How does a binder grip a surface where glutamate side chains, comfortable in water, lie among leucines and aromatic rings? Covering a greasy patch is usually favorable, but covering a charge is costly unless a partner replaces the displaced water. That is the problem posed by this site on the divalent-cation tolerance protein CutA from a Gemmatimonadota bacterium, which spans helices, strands and loops.

Our binder is a nanobody, and we compare each mutant with the baseline, the best design up to that point. Every structure and every effect on binding here comes from computation, not from experiment. Residues are numbered sequentially along each chain, without an antibody numbering scheme.

The target: MPGTEVVTVFVTAPGKEPALALARQVVEESLAACGNVIPNVTSVFRWDEKVNVEEEVLLMLKTSAVKSPALIARVAELHTYEVPEVLSVPVEDGFGPYLDWVHECTSGEAPPAPSVEKFDGRQ

The starting nanobody: EVQLVESGGGLVQPGRSLTLSCAASGSITSSSTMGWYRQAPGKQRELVAAIKNTVTLYADSVKGRFTISRDNAKNSIYLQMNSLRPEDTALYYCARNGVTSLSQAYWGQGTQVTVSS

Co-folded model of the target and the binder:
Amino acid sequence: MPGTEVVTVFVTAPGKEPALALARQVVEESLAACGNVIPNVTSVFRWDEKVNVEEEVLLMLKTSAVKSPALIARVAELHTYEVPEVLSVPVEDGFGPYLDWVHECTSGEAPPAPSVEKFDGRQ
Amino acid sequence: EVQLVESGGGLVQPGRSLTLSCAASGSITSSSTMGWYRQAPGKQRELVAAIKNTVTLYADSVKGRFTISRDNAKNSIYLQMNSLRPEDTALYYCARNGVTSLSQAYWGQGTQVTVSS
């Protein structure tokens, strides 16, 4: 199944600051190449025998399939919830230079210098 | 049931330090996330620092200046606040974070920190 060997990991967080703190930490640790913090998410869920509606933030992380288990474990450790939503979804296809950049960022090597043919993936 | 009591707030000059304490009573486990949040007038309550087991997480605005710690023997968490700035002025809350949502959290009553000349 692993066409690109890249995954997107989805994380819900209680707000922008905790989401940004998670993203910064796991990118600094080379467990993810980048993260997108998407505000204004309305979460609907059952808890305490009723349907709840709450405002949250969605964090989208990109990493290699090889690093995905370590990333998931690390996010769960760092997350302020005791049982956080941390779900990986495989990337079937994508723009080659971007996929290459994700693999390079999560290999434990320093990011390469930009070239005219290389996308650095900053987003 | 969990009860949380903060202490250590006060009025301080910029550049000085404070240590906040939070004593917890009731059932907490090593998987419980404890944290410090703050709310300035007219703003939403925001994360400052969290600790789960020995793993810590900090808001960008305080990283390098604030340190969260836990003393399991005293069932307490602490926030060491160094190099305080006027923008750190807020009501500081201790929390046991929620299981799957922040609405499930337990909160203390808060302790005021005012950083002013």

## T100R

Would the T100R mutant outcompete the starting design for the target? Yes, it is predicted to. In the binder's CDR3 loop, Thr100 rests against target Val83, whereas arginine reaches target Trp47. A long, positively charged side chain often lies well against an aromatic ring, which may explain the gain. This mutant becomes the baseline.

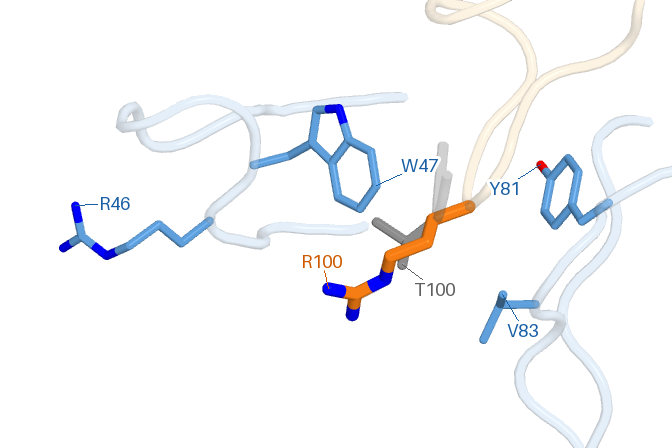
T100R near target Trp47 and Val83, with the old side chain in gray, the new one in orange and target residues in blue. The close-ups each come from a single predicted structure, whose polar contacts are dashed; only those that persist from model to model count as bonds in the text.

## V55M/Y58F

Should we expect V55M/Y58F, in CDR2, to keep, gain or lose binding? It is predicted to lose some. Binder Val55 sits against target Glu77 and Leu78, while binder Tyr58 only grazes target Ala21. The mutant cannot be placed reliably on the target. Methionine may be too long to fit beside that helix, but we cannot separate the two mutations, and neither is kept.

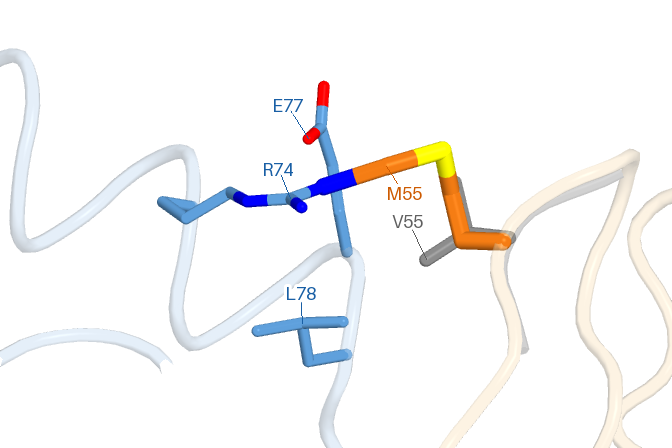
V55M beside target Arg74, Glu77 and Leu78.

## A50D/S103T

Suppose we introduce A50D/S103T: is binding predicted to drop? Yes, it is, so the baseline stands. Binder Ala50 brushes target Thr80, and binder Ser103 hydrogen-bonds to target Glu54. With no trustworthy pose for the mutant, we can only suggest that aspartate buries an unpaired charge, or that threonine's extra methyl disturbs the hydrogen bond.

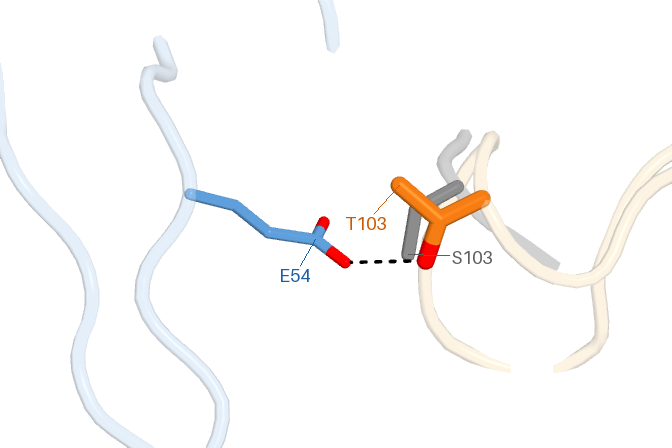
S103T beside target Glu54.

## S31G

Would S31G, in CDR1, outcompete the baseline? Plausibly not; the two are predicted to be evenly matched. Binder Ser31 hardly reaches target Glu82, and glycine makes no lasting contact, so there seems little to lose or gain. We keep the serine.

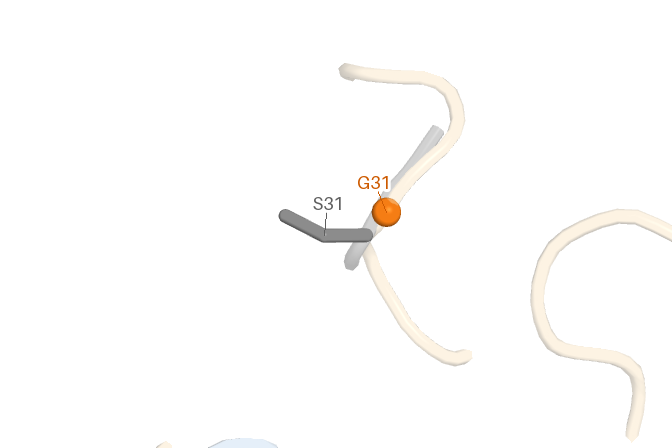
S31G, with no target residue close enough to be drawn.

## S101G/S103H

What do you expect of S101G/S103H: binding kept, gained or lost? The prediction is a large loss. Binder Ser101 and Ser103 both hydrogen-bond to target Glu54, and small hydroxyl groups suit a carboxylate well. Glycine has no hydroxyl, and histidine is much bulkier. That is a likely explanation, though the mutant's placement is uncertain, and both serines stay.

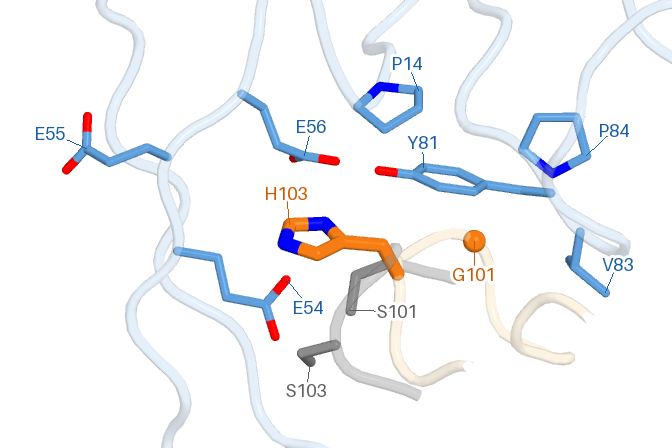
S101G/S103H laid onto the baseline's pose, near target Glu54, Glu55 and Glu56.

## R96N/G98L

Assume we make R96N/G98L: does predicted binding fall? Yes, it falls. Binder Arg96 forms a salt bridge with target Glu82, while the shorter, neutral asparagine finds no stable partner. Binder Leu98 preserves glycine's backbone hydrogen bond to that glutamate, and binder Thr33 gains one.

Nearby, however, binder Asn97 loses its packing against target Thr80, as does binder Val99 against target Glu82 and Val83. Both the missing charge and a loosened loop could contribute. The baseline is unchanged.

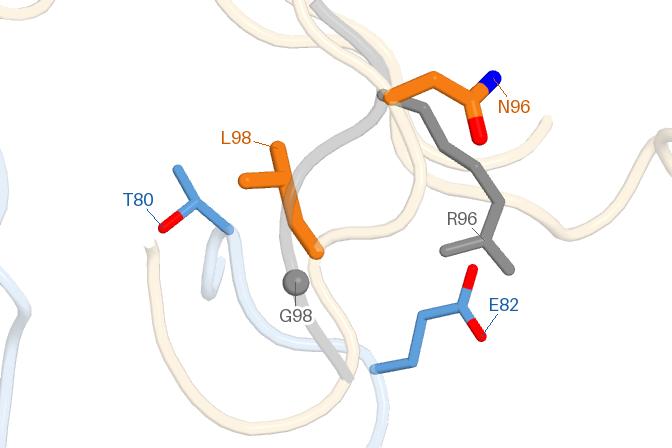
R96N/G98L near target Thr80 and Glu82.

## L102E

Would L102E beat the baseline to the target? Probably not; their computed binding is about level. Binder Leu102 lies against target Pro14, and glutamate does the same, perhaps using its carbon stem while its charge stays in water. With no clear advantage to the change, leucine remains.

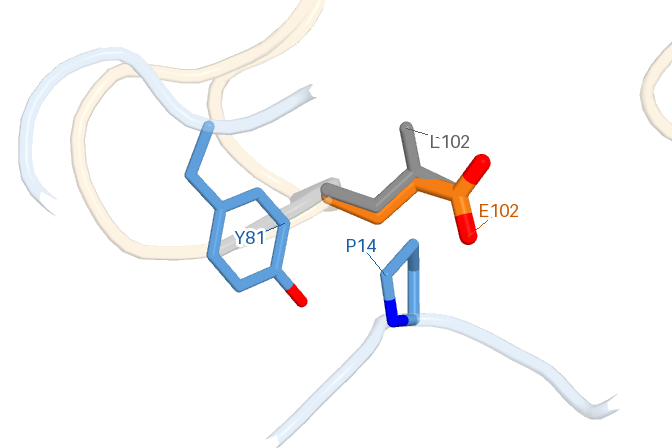
L102E near target Pro14 and Tyr81.

## S32N/V55A

Can you tell whether S32N/V55A should keep, gain or lose binding? It is predicted to gain a great deal. Binder Ser32 only skims target Glu82, but asparagine hydrogen-bonds to it. Binder Ala55 keeps valine's contact with target Glu77 and gives up the one with Leu78, while binder Thr33 loses its hydrogen bond to the backbone of target Thr80.

The new bond may help, or the smaller alanine may let CDR2 settle more comfortably against the helix. This comparison cannot say which, and both mutations enter the baseline alongside T100R.

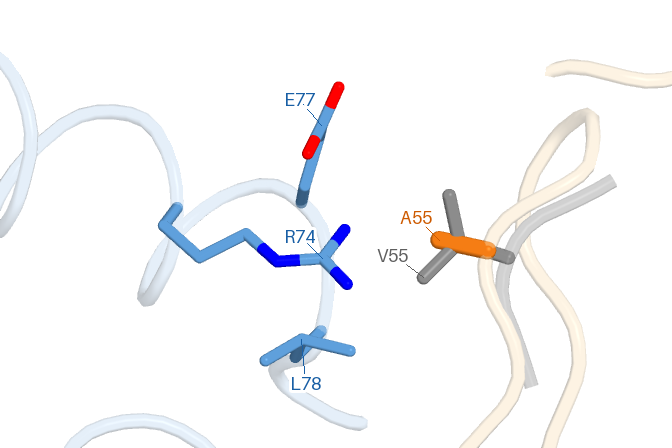
V55A beside target Arg74, Glu77 and Leu78.

## S101Q

If we introduce S101Q, is binding expected to weaken? Yes, that is the prediction. Binder Gln101 leans on target Phe45 and Glu54 but lacks serine's hydrogen bond to the glutamate. Its neighbor suffers too: in the current baseline, binder Arg100 lies against target Phe45 and Trp47 and forms a salt bridge with Glu56, and all of this disappears. The larger glutamine seems to displace the arginine, so we retain serine.

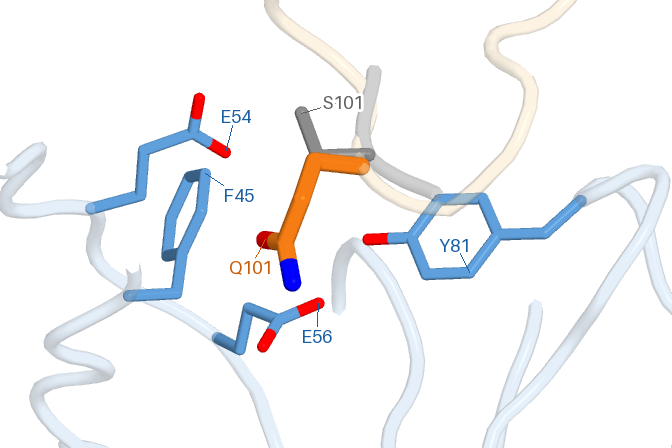
S101Q among target Phe45, Glu54 and Glu56.

## G98N/S103Y

Would G98N/S103Y win a competition with the baseline? No, it is predicted to lose by a wide margin, and we set it aside. Binder Gly98 pairs backbone to backbone with target Glu82, and binder Ser103 bonds to target Glu54. No dependable pose emerges for the mutant. Since leucine at binder position 98 preserves the backbone bond, the bulky tyrosine is a reasonable suspect, although asparagine may also contribute.

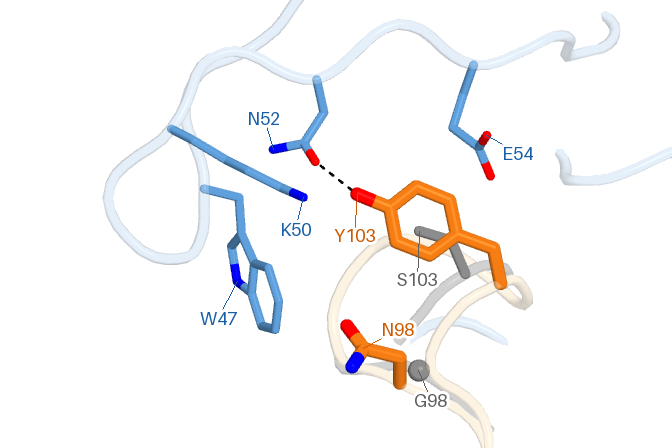
G98N/S103Y with target Trp47, Lys50, Asn52 and Glu54.

## A55Y/R100I

Is A55Y/R100I likely to hold, improve or reduce binding? Predicted binding is greatly reduced. Binder Tyr55 contacts target Leu78 instead of Glu77. Binder Ile100 covers target Phe45, Trp47 and Val83, but cannot replace arginine's salt bridge to Glu56.

Other contacts shift as well. Some form, but binder Leu47, Leu57 and Asp60 lose their packing against target Thr80, Leu22 and Arg24, respectively. Tyrosine may be nudging the nanobody out of position, and greasy contact may not repay the lost charge pair. Neither mutation goes forward.

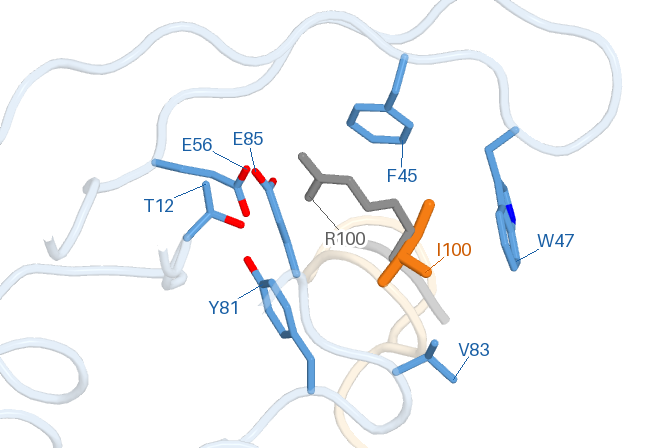
R100I among target Phe45, Trp47, Glu56 and Val83.

## K52Y

Imagine K52Y in CDR2: is binding predicted to decline? Yes, and steeply. Binder Lys52 hydrogen-bonds to the backbone of target Ala76, His79 and Tyr81 and rests against Glu77. Here a helix ends, and lysine's ammonium group suits the carbonyl oxygens typically exposed at such a place. Tyrosine presumably cannot serve them all, and the mutant has no convincing bound arrangement. Lysine stays.

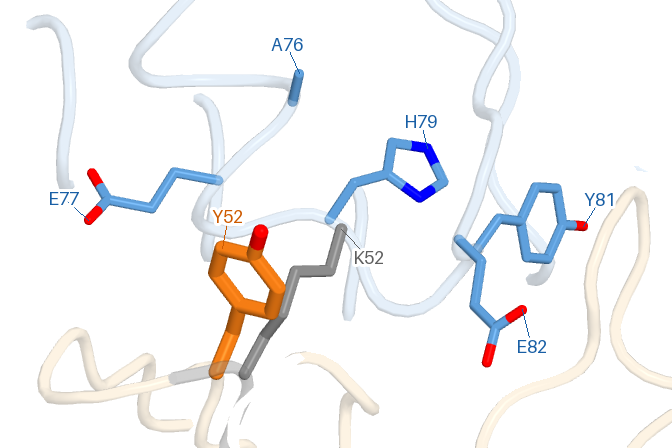
K52Y near target Ala76, Glu77, His79 and Tyr81.

## T33Y/Q104V

Would T33Y/Q104V displace the baseline from the target? No, it is expected to bind far less well. Binder Thr33 nestles against target Thr80 and makes a backbone hydrogen bond to Glu82, while binder Gln104 lies against target Trp47. Tyrosine could crowd the target loop, and valine could fall short of the tryptophan. The mutant's pose is too uncertain to decide, and we keep neither change.

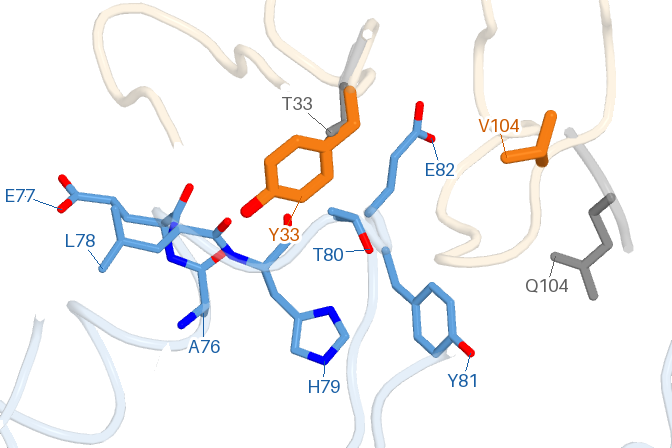
T33Y/Q104V laid onto the baseline's pose, with target His79, Thr80, Tyr81 and Glu82.

## N32S/T33S

What would you forecast for N32S/T33S: the same binding, more or less? The computation favors more. Returning binder position 32 to serine gives up asparagine's hydrogen bond to target Glu82. Binder Ser33, however, keeps the backbone bond to that glutamate, presses against it, and hydrogen-bonds to the backbone of target Thr80.

Removing threonine's methyl may let the hydroxyl approach the target loop more easily, though T33S is not tested alone. Binder Asn32 appears dispensable in this setting. This mutant is our new baseline.

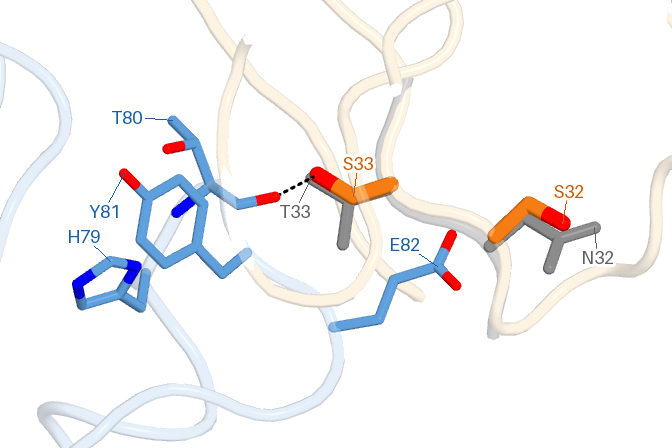
N32S/T33S beside target Thr80, Tyr81 and Glu82.

## L57T

Suppose we make L57T: should predicted binding drop? Yes, sharply. Binder Leu57 spans a hydrophobic patch formed by target Ala21, Leu22 and Leu78, of which threonine reaches only Leu78. Binder Leu47 also loses touch with target Thr80, although binder Val99 gains contact with target Glu82. Threonine is probably too short and polar for the patch, so leucine is retained.

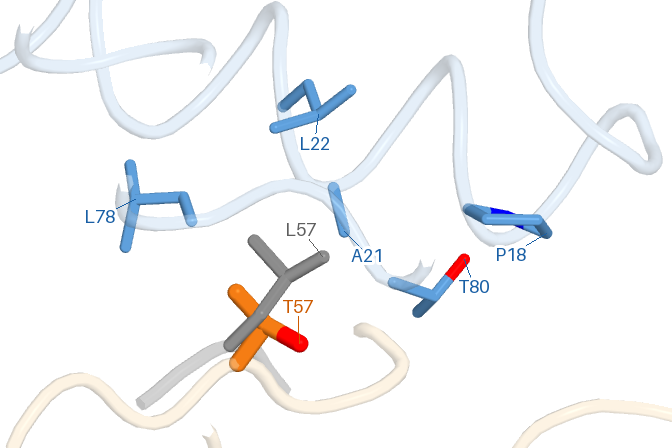
L57T facing target Ala21, Leu22 and Leu78.

## T56M/R96Y

Would T56M/R96Y outcompete the baseline? No, it is predicted to fall behind. Binder position 56 only grazes target Leu78 with either side chain. Binder Tyr96 loses arginine's salt bridge to target Glu82 and finds no steady substitute. Binder Val99 gains contact with that glutamate, but binder Ser33 loses its backbone bond to it, and binder Leu47 leaves target Thr80. The missing charge pair is the likelier cause, and the baseline holds.

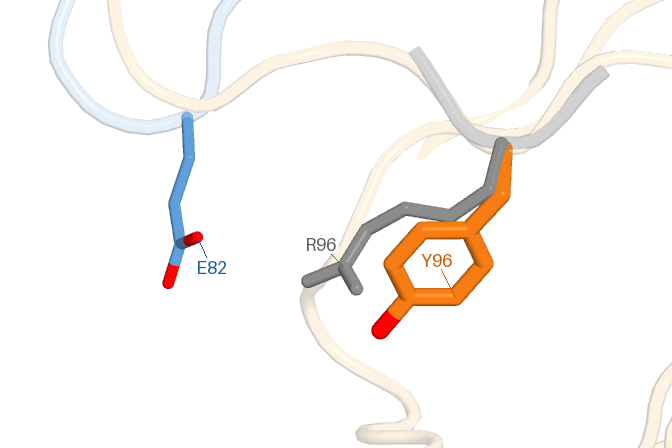
R96Y beside target Glu82.

## R96N/R100P

Do you expect R96N/R100P to keep, gain or lose binding? It is predicted to lose heavily, and is not adopted. The binder gives up the arginines that pair with target Glu82 and Glu56, the latter arginine also covering target Phe45 and Trp47. Proline may additionally distort the CDR3 backbone, but without a reliable pose that remains conjecture.

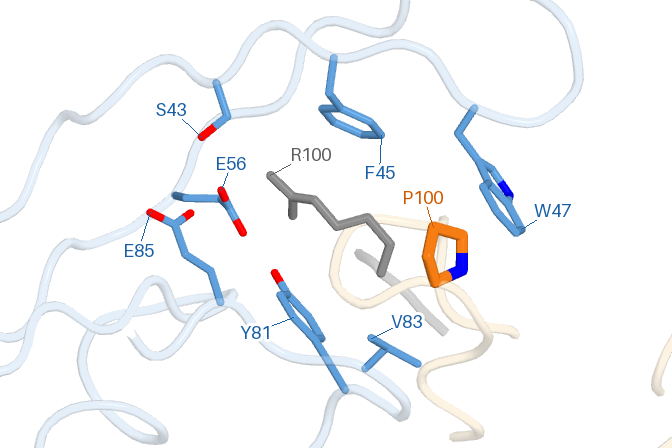
R100P near target Phe45, Trp47 and Glu56.

## What does this target want?

The best design overall carries T33S/V55A/T100R and is predicted to bind far better than the start, with a confidently modelled interface.

Its sequence: EVQLVESGGGLVQPGRSLTLSCAASGSITSSSSMGWYRQAPGKQRELVAAIKNTATLYADSVKGRFTISRDNAKNSIYLQMNSLRPEDTALYYCARNGVRSLSQAYWGQGTQVTVSS

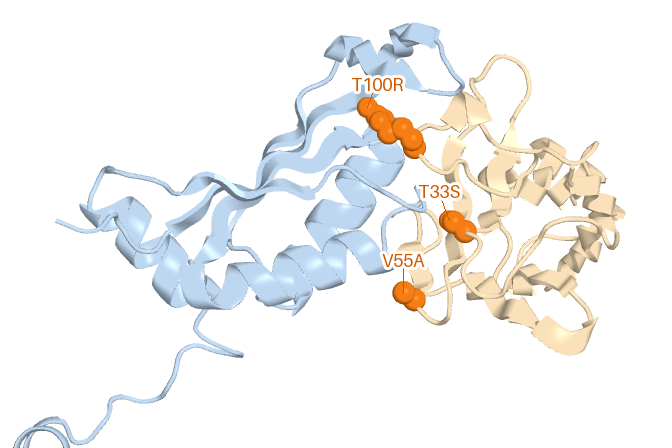
The whole final complex, with the target in pale blue, the binder in pale orange and side chains that differ from the start as orange spheres.

The predictions favor a binder that gives the target's oxygens suitable partners. Binder Lys52 meets the backbone at a helix end, binder Arg96 pairs with target Glu82, and binder Arg100 pairs with target Glu56 while covering the neighboring aromatic rings. Small hydroxyl side chains at binder positions 101 and 103 suit target Glu54, while binder Gly98 and Val99 hold the target loop around Glu82 through backbone hydrogen bonds.

Against the helices, the predictions favor a hydrophobic side chain with leucine's reach at binder position 57. The modelled framework also takes part, though its role is untested: binder Leu47 touches target Pro18 and Thr80, and binder Asp60 and Lys63 pair with target Arg24 and Glu28. Small residues look best at binder positions 33 and 55, on the evidence of paired mutations, while positions 31 and 102 tolerate the changes tried.

What should we avoid? The predictions argue against adding bulk where those small residues fit, shortening the leucine on the helical patch, and removing the positive charges or hydroxyls that answer the target's carboxylates and backbone.